Q: An arginine sits on a loop between helical stretches of the target, the HptB-dependent secretion and biofilm anti anti-sigma factor from Marinagarivorans. How does this antibody Fv meet it?

Target: MIVEERENGKFILVLDDVFDFKRVEEFRACYEGISLEKSKEVSIDFTHTRYMDSSALGMLLNVKNYFKSSSATIKIVSVNEQIRKILTISRFDQRFVIE

Starting Fv: VH: QVQLPESGPRLVKPSETLSLTCSVSGESITKSYSYWTWIRQHPGKGLEWIGNIDIEEIPNYSPSLKTRLTISIDTSKNQFYLRLNSATAADTAVYYCARFAFLITSANRPGSGMGVWGQGTTVTVSS VL: DIVMTQSPLSLPVTPGEPASISCRSSQSLLKNNLVNFLDWYLQKPGQSPQLLIYLASNRFSGVPDRFSGSGSGTYFTLKISRVEAEDVGVYYCMQSVQTPWTFGQGTKVEIK

Co-folded model of the target and the binder:
Amino acid sequence: MIVEERENGKFILVLDDVFDFKRVEEFRACYEGISLEKSKEVSIDFTHTRYMDSSALGMLLNVKNYFKSSSATIKIVSVNEQIRKILTISRFDQRFVIE
Amino acid sequence: QVQLPESGPRLVKPSETLSLTCSVSGESITKSYSYWTWIRQHPGKGLEWIGNIDIEEIPNYSPSLKTRLTISIDTSKNQFYLRLNSATAADTAVYYCARFAFLITSANRPGSGMGVWGQGTTVTVSS
Amino acid sequence: DIVMTQSPLSLPVTPGEPASISCRSSQSLLKNNLVNFLDWYLQKPGQSPQLLIYLASNRFSGVPDRFSGSGSGTYFTLKISRVEAEDVGVYYCMQSVQTPWTFGQGTKVEIK
Repeated sequence: MIVEERENGKFILVLDDVFDFKRVEEFRACYEGISLEKSKEVSIDFTHTRYMDSSALGMLLNVKNYFKSSSATIKIVSVNEQIRKILTISRFDQRFVIE
Repeated sequence: QVQLPESGPRLVKPSETLSLTCSVSGESITKSYSYWTWIRQHPGKGLEWIGNIDIEEIPNYSPSLKTRLTISIDTSKNQFYLRLNSATAADTAVYYCARFAFLITSANRPGSGMGVWGQGTTVTVSS
Repeated sequence: DIVMTQSPLSLPVTPGEPASISCRSSQSLLKNNLVNFLDWYLQKPGQSPQLLIYLASNRFSGVPDRFSGSGSGTYFTLKISRVEAEDVGVYYCMQSVQTPWTFGQGTKVEIK
């Protein structure tokens, strides 16, 4: 996983092909490295992500909770059709901006 | 196995508060993302959704009960709660708690629905 | 609110006979052209409700193959291919596409 900083307080967290319970600590280290003061938008990039498990839903909520005290918008971007179906069934389309 | 025993007084006087606890056993309330749900059933009648709450502590309430209703969650006690103020005889019912869960299988196939229910507790509102 | 209408409300059957219950919603339960947020529950006499079918057509764990669900949008059907004595009780459809979540009136299945 890698964090890329863009202009105007935008950060992109690029996921790998598997996003599951084994990646919890790595994922946490990535988003906790993002400055709460500087960040205005954090995009979680699923471009390469083919698989997610039930822990991944909780991991996404943990990001939202981490940034709750800031004004940052948390986005989920570039999901495939199968992951979009998972996010719809779990009502995550009502909790996150999904692009 | 997850179990959802309901507890609270069986008899409530009119105008008093109906208070119920759902204790979650067999799993942490935080283990899977769920809507923790209250359902009731009046004598001889069908099922009525009362409301739910999730781990973000965002409740949803039935419009007919909303002004009297509070649903809350305590993750440290592994419990969620129902409070219904100003009880009347019309609130006499069996009250159920249920877990509306989202399960993802090893093949990226999420489930849905109230797969776990409490045994139900009868609450009578009577003077 | 989404009104859920079941038919029939009473269904006497002989063991081994097929049974069919319909559920109609006042609004579409199909979300994002992907999933129907329609569940079927059975309440056996003296018991808590139990989940049979979720997302219109998926059998919940441990539910026998004789139960099947179908339909989309505003019209759904639960079928029991061969009713057994243990299948008696009240069947409810429920929508969870929007709050308040709403149930049908129930269909009472009894052995004739």

A: That residue, Arg91, lies against VH Phe100, VH Phe102 and VL Phe37, and hydrogen bonds to VL Ser96. All structures and binding effects here are inferred by computation, not measured. Numbering is sequential along each chain, and residues without VH or VL belong to the target. Each step mutates the parent sequence, the best design so far.

Q: Is the VH Ser32→Asn variant worse at binding than the parent sequence?

A: No, it is predicted to be equivalent. Asparagine touches and hydrogen bonds to Ser54, where serine has no steady partner, but this brings no clear benefit and is not kept.

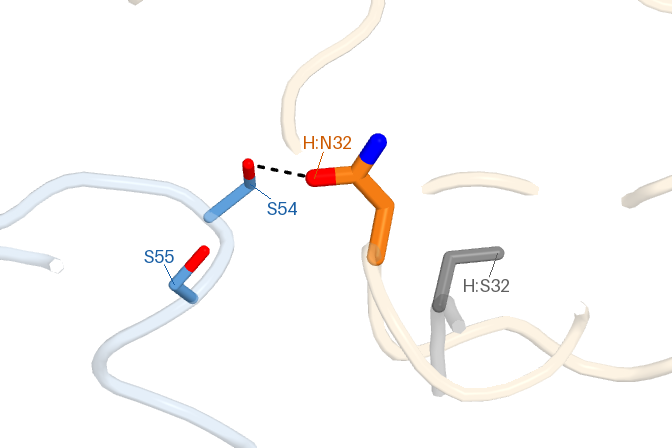
VH Ser32→Asn near Ser54 and Ser55, with the old side chain gray, the new one orange and target residues blue. Here and below, any dashes link polar atoms that lie close in one sampled model; only those that persist from model to model count as bonds in the text.

Q: In what direction, if any, would VH Ser106→His/VL Asn32→Tyr move binding?

A: Downward, by prediction, so the parent sequence stands. Histidine loses serine's faint contact with Tyr51. Tyrosine preserves the Thr88 contact and Asp93 hydrogen bond, and adds packing against Asp93. These contacts do not explain the decline.

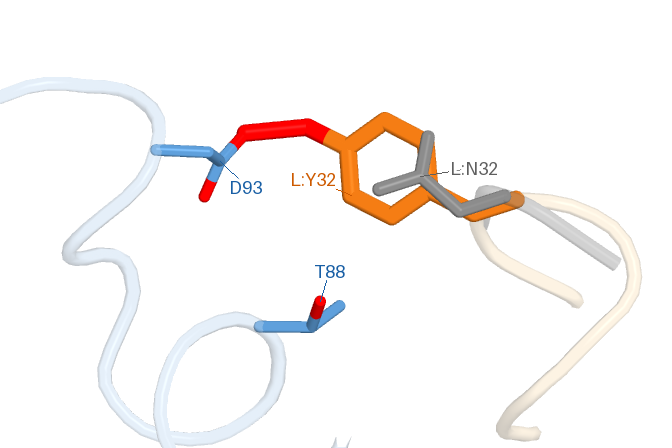
VL Asn32→Tyr beside Thr88 and Asp93.

Q: What is the expected outcome of VH Ser112→Leu/VL Ser96→Ala?

A: Probably diminished binding, and neither is kept. Leucine rests against Ile89, Ser90 and Arg91, a stretch serine only grazes. Alanine retains the backbone hydrogen bond to Arg91 but lacks the hydroxyl for the side-chain bond. Either mutation could be responsible.

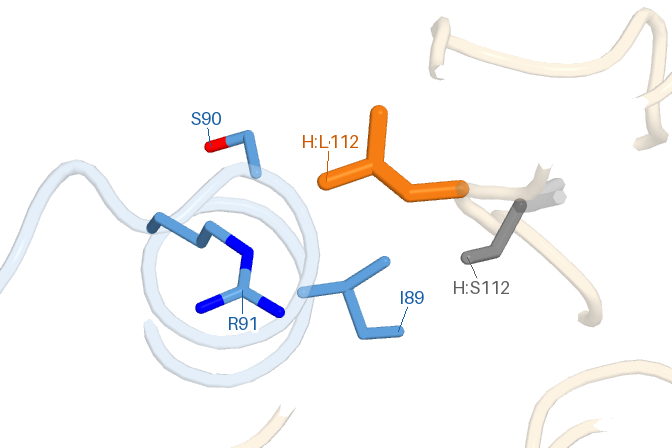
VH Ser112→Leu with Ile89, Ser90 and Arg91.

Q: How would you characterise the outcome of VH Tyr33→Phe/VH Asn108→Gly?

A: Improved predicted binding, making this the parent sequence. Phenylalanine gives up tyrosine's hydrogen bond and packing with Arg95, keeps Leu61 and Phe92, and reaches Leu57 and Gly58. That nonpolar patch may suit a ring without a hydroxyl. Glycine sheds asparagine's hydrogen bonds to Arg50, Met52 and Gln82, but might let CDR-H3 settle differently. The credit cannot be divided.

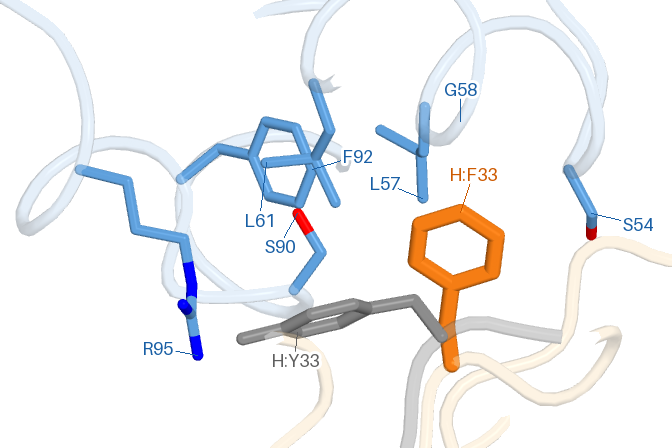
VH Tyr33→Phe among Leu57, Gly58, Leu61, Phe92 and Arg95.

Q: What is the predicted consequence of VH Ser106→Arg/VL Leu34→Glu?

A: None. Arginine, like serine, only brushes Tyr51. Glutamate trades leucine's packing against Arg84 for glancing contact with Lys85 and Thr88, forming no salt bridge despite the nearby positive charges. The parent sequence stays.

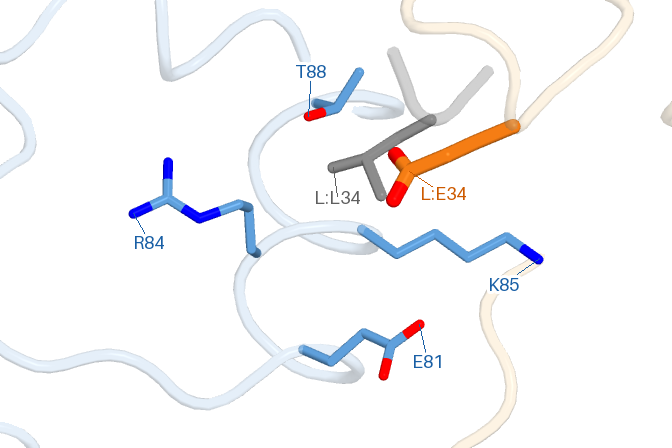
VL Leu34→Glu near Glu81, Arg84, Lys85 and Thr88.

Q: Does VH Ser112→Ala bind worse than the parent sequence?

A: Yes, it is predicted to, and is dropped. Both side chains merely graze Ile89, while Ile86 exchanges VH Phe102 for VH Pro110 as a partner. Since the leucine variant also declines, serine's hydroxyl may help shape CDR-H3, though the contacts do not establish this.

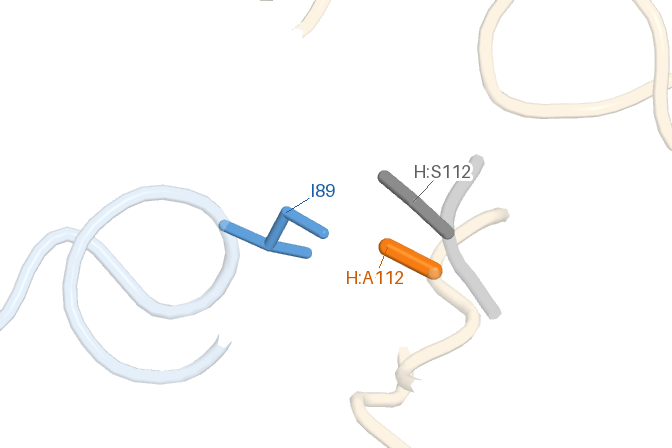
VH Ser112→Ala beside Ile89.

Q: Which way, if any, would VH Phe100→Met move binding?

A: Upward in the predictions, and it joins the parent sequence. Phenylalanine by now hardly reaches Arg91, and methionine has no steady target contact. The gain may be indirect, with a flexible side chain letting CDR-H3 rearrange. VH Ile104 gains packing against Ser54, VH Pro110 meets Ile86, and the VH Gly108 backbone bonds to Gln82, although VH Phe102 leaves Leu57 and Ile86.

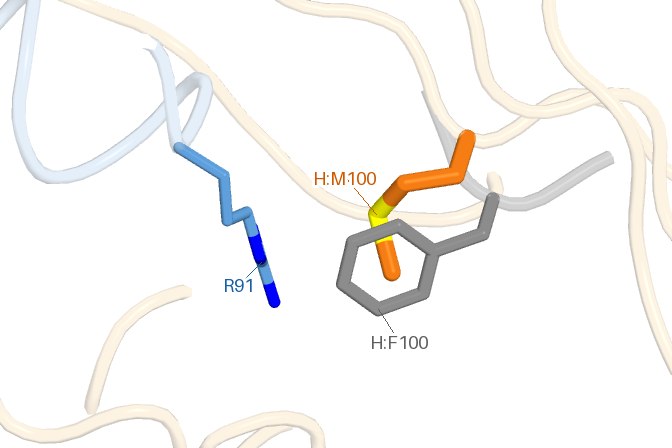
VH Phe100→Met near Arg91.

Q: What should we expect from VH Gly108→Asp/VL Leu34→Trp?

A: Probably greatly diminished binding, so both are discarded. Aspartate hydrogen bonds to Tyr51 in place of glycine's backbone bond to Gln82. Tryptophan covers Lys85, Thr88 and Ile89 instead of Arg84, while VL Lys31 loses Thr88 and VL Val35 loses Lys85. The bulky ring may displace its neighbours, or aspartate may disturb CDR-H3.

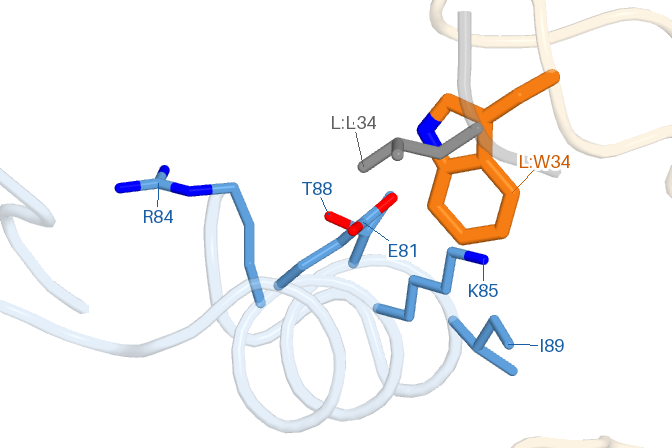
VL Leu34→Trp with Arg84, Lys85, Thr88 and Ile89.

Q: Characterise the outcome of VH Phe33→Leu/VL Ser96→Thr.

A: Essentially unchanged predicted binding, and neither is adopted. Leucine meets Ser54 and Leu57, leaving the ring's current partners, Leu61, Phe92 and Arg95. VH Ile55 takes these over, perhaps compensating. Threonine retains a hydroxyl and serine's hydrogen bonding to Arg91.

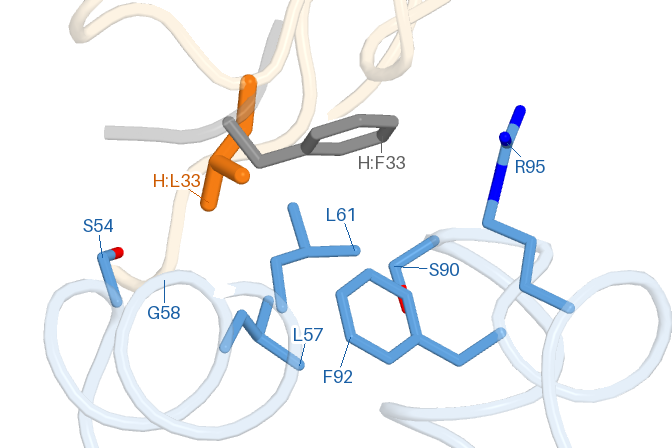
VH Phe33→Leu among Ser54, Leu57, Leu61, Phe92 and Arg95.

Q: Briefly, what is the consequence of VH Ile104→Leu/VL Asn32→Leu?

A: A steep predicted decline, leaving the parent sequence in place. VH Leu104 still contacts Asp53, Ser54 and Ile86 but loses the backbone hydrogen bond to Ser54, so isoleucine's particular shape may matter. VL Leu32 lies against Arg84 and Thr88, replacing a polar group near Asp93, which could also cost.

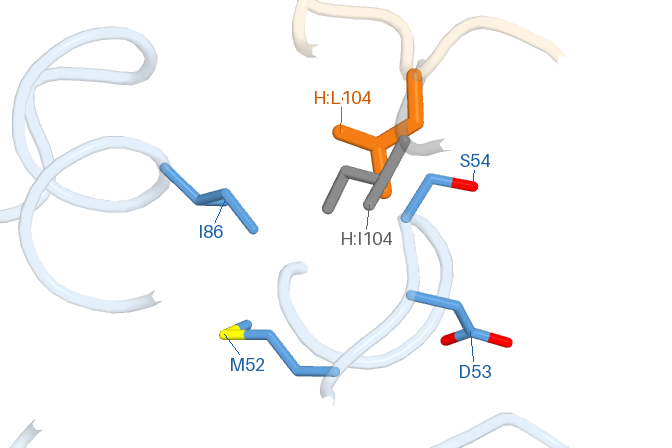
VH Ile104→Leu with Met52, Asp53, Ser54 and Ile86.

Q: Is VH Tyr35→Arg/VH Ile58→Val a worse binder than the parent sequence?

A: Yes, as modelled, and it is set aside. Tyrosine lies against Arg91 and hydrogen bonds to Arg95. Arginine does neither and brings positive charge close to Arg95, probably causing repulsion. Valine loses only a marginal Arg95 contact.

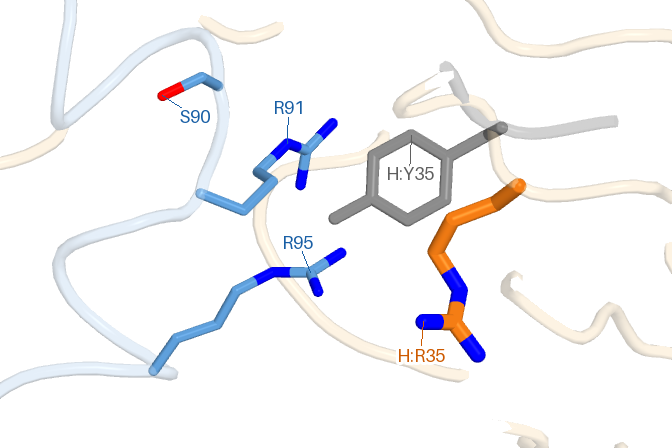
VH Tyr35→Arg near Ser90, Arg91 and Arg95.

Q: In what direction, if any, would VH Ile104→Thr/VL Val35→Ala shift binding?

A: Sharply downward, by prediction, so neither carries forward. The smaller, polar threonine loses all of isoleucine's contacts, including the backbone bond to Ser54. Alanine only skims Ile89, whereas valine fits against both Lys85 and Ile89. Lost packing at either site could contribute.

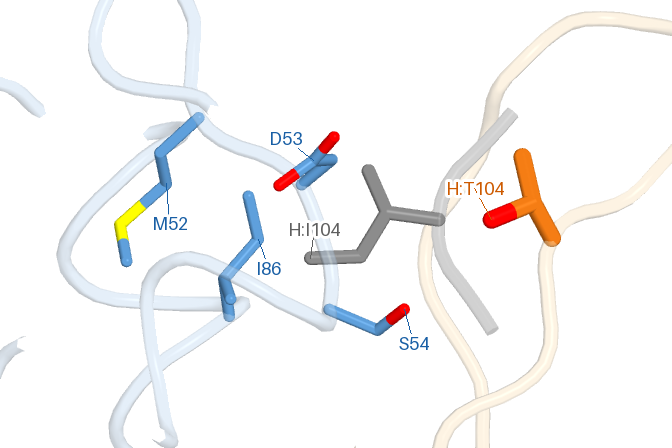
VH Ile104→Thr with Met52, Asp53, Ser54 and Ile86.

Q: What is the expected outcome of VH Ser32→Asn/VL Trp101→His?

A: Probably improved binding, and this becomes the parent sequence. Asparagine gains a light touch on Ser54, histidine grazes Arg91 as tryptophan does, and VH Ile55 gains Leu61. These small shifts explain little. Asparagine alone is neutral in the first step, which hints at histidine or the combination, but the parent sequence differs.

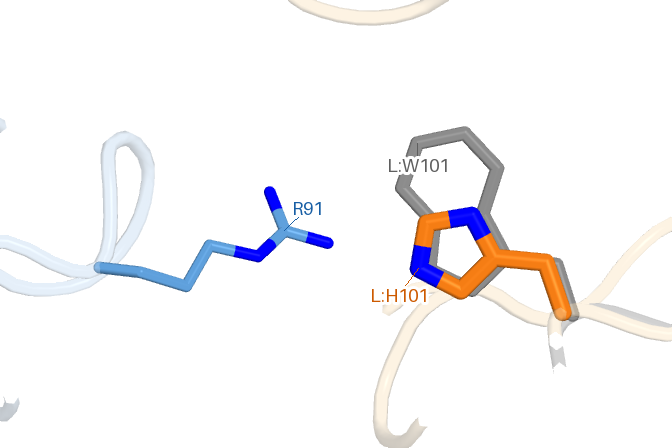
VL Trp101→His beside Arg91.

Q: How would you describe binding with VH Glu56→Gly/VH Met100→Leu?

A: Severely impaired in the predictions, and the pair is rejected. Glycine removes glutamate's salt bridges to Lys64 and Arg95 and most of its Leu61 contact. Leucine loses only a faint touch on Arg91. The missing charge is the likelier cause, though this step does not isolate it.

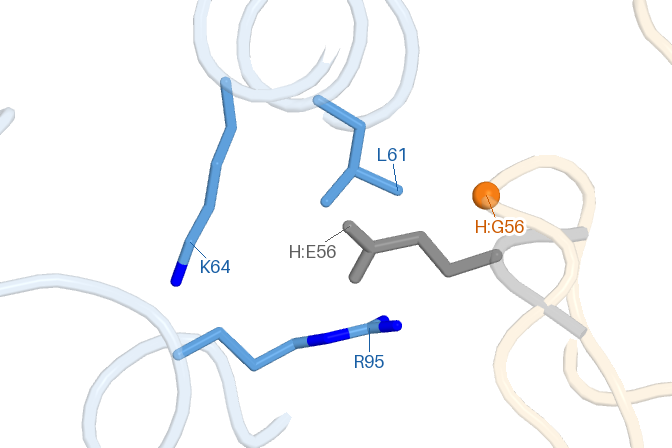
VH Glu56→Gly near Leu61, Lys64 and Arg95.

Q: What is the predicted consequence of VH Phe102→His/VH Leu103→Asn?

A: None. Histidine's ring rests on Ile89 and Ser90 as phenylalanine's does, and asparagine, like leucine, scarcely reaches Ser54. Both positions seem to tolerate more polarity, but the parent sequence stays.

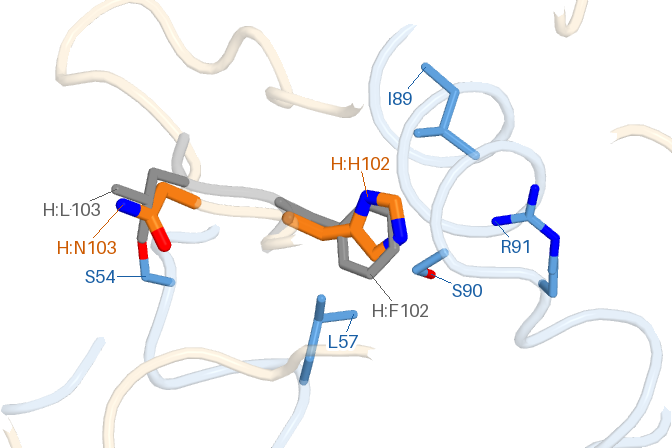
VH Phe102→His/VH Leu103→Asn with Ser54, Leu57, Ile89, Ser90 and Arg91.

Q: Which design is best overall?

A: The one carrying VH Ser32→Asn/VH Tyr33→Phe/VH Phe100→Met/VH Asn108→Gly/VL Trp101→His. It is predicted to bind far better than the start, with a confidently modelled interface.

Final Fv: VH: QVQLPESGPRLVKPSETLSLTCSVSGESITKNFSYWTWIRQHPGKGLEWIGNIDIEEIPNYSPSLKTRLTISIDTSKNQFYLRLNSATAADTAVYYCARMAFLITSAGRPGSGMGVWGQGTTVTVSS VL: DIVMTQSPLSLPVTPGEPASISCRSSQSLLKNNLVNFLDWYLQKPGQSPQLLIYLASNRFSGVPDRFSGSGSGTYFTLKISRVEAEDVGVYYCMQSVQTPHTFGQGTKVEIK

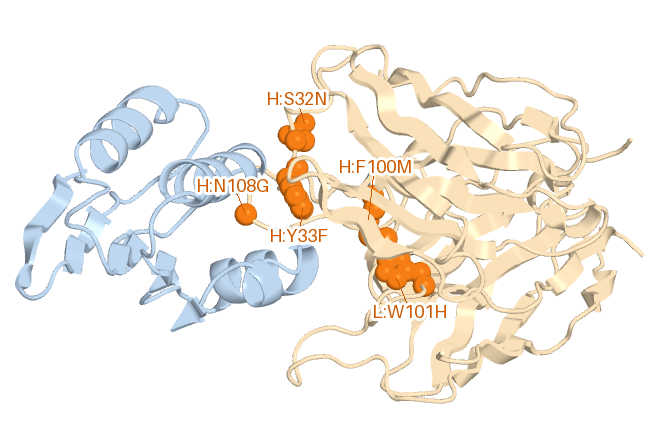
The final complex, target pale blue and binder pale orange, with side chains that differ from the start as orange spheres.

Q: What does this target want from a binder?

A: The predictions favor acidic side chains at VH 54 and VH 56, facing Arg95 and Lys64, and hydroxyl-bearing ones, VH Tyr35 and VL Ser96, around Arg95 and Arg91. They favor nonpolar cover too: VH Phe33 on Leu61 and Phe92, VH Ile104 and VH Pro110 on Ile86, and VL Val35 and VL Phe37 on Ile89. CDR-H3 fares best with VH Met100 and VH Ser112, despite their scant contact, and with backbone hydrogen bonds to Ser54 and Gln82.

Although the evidence comes mostly from paired mutations, the predictions argue against placing positive charge beside Arg95, removing the VH 56 acid, replacing VH Ile104, or combining a bulky VL 34 with aspartate at VH 108.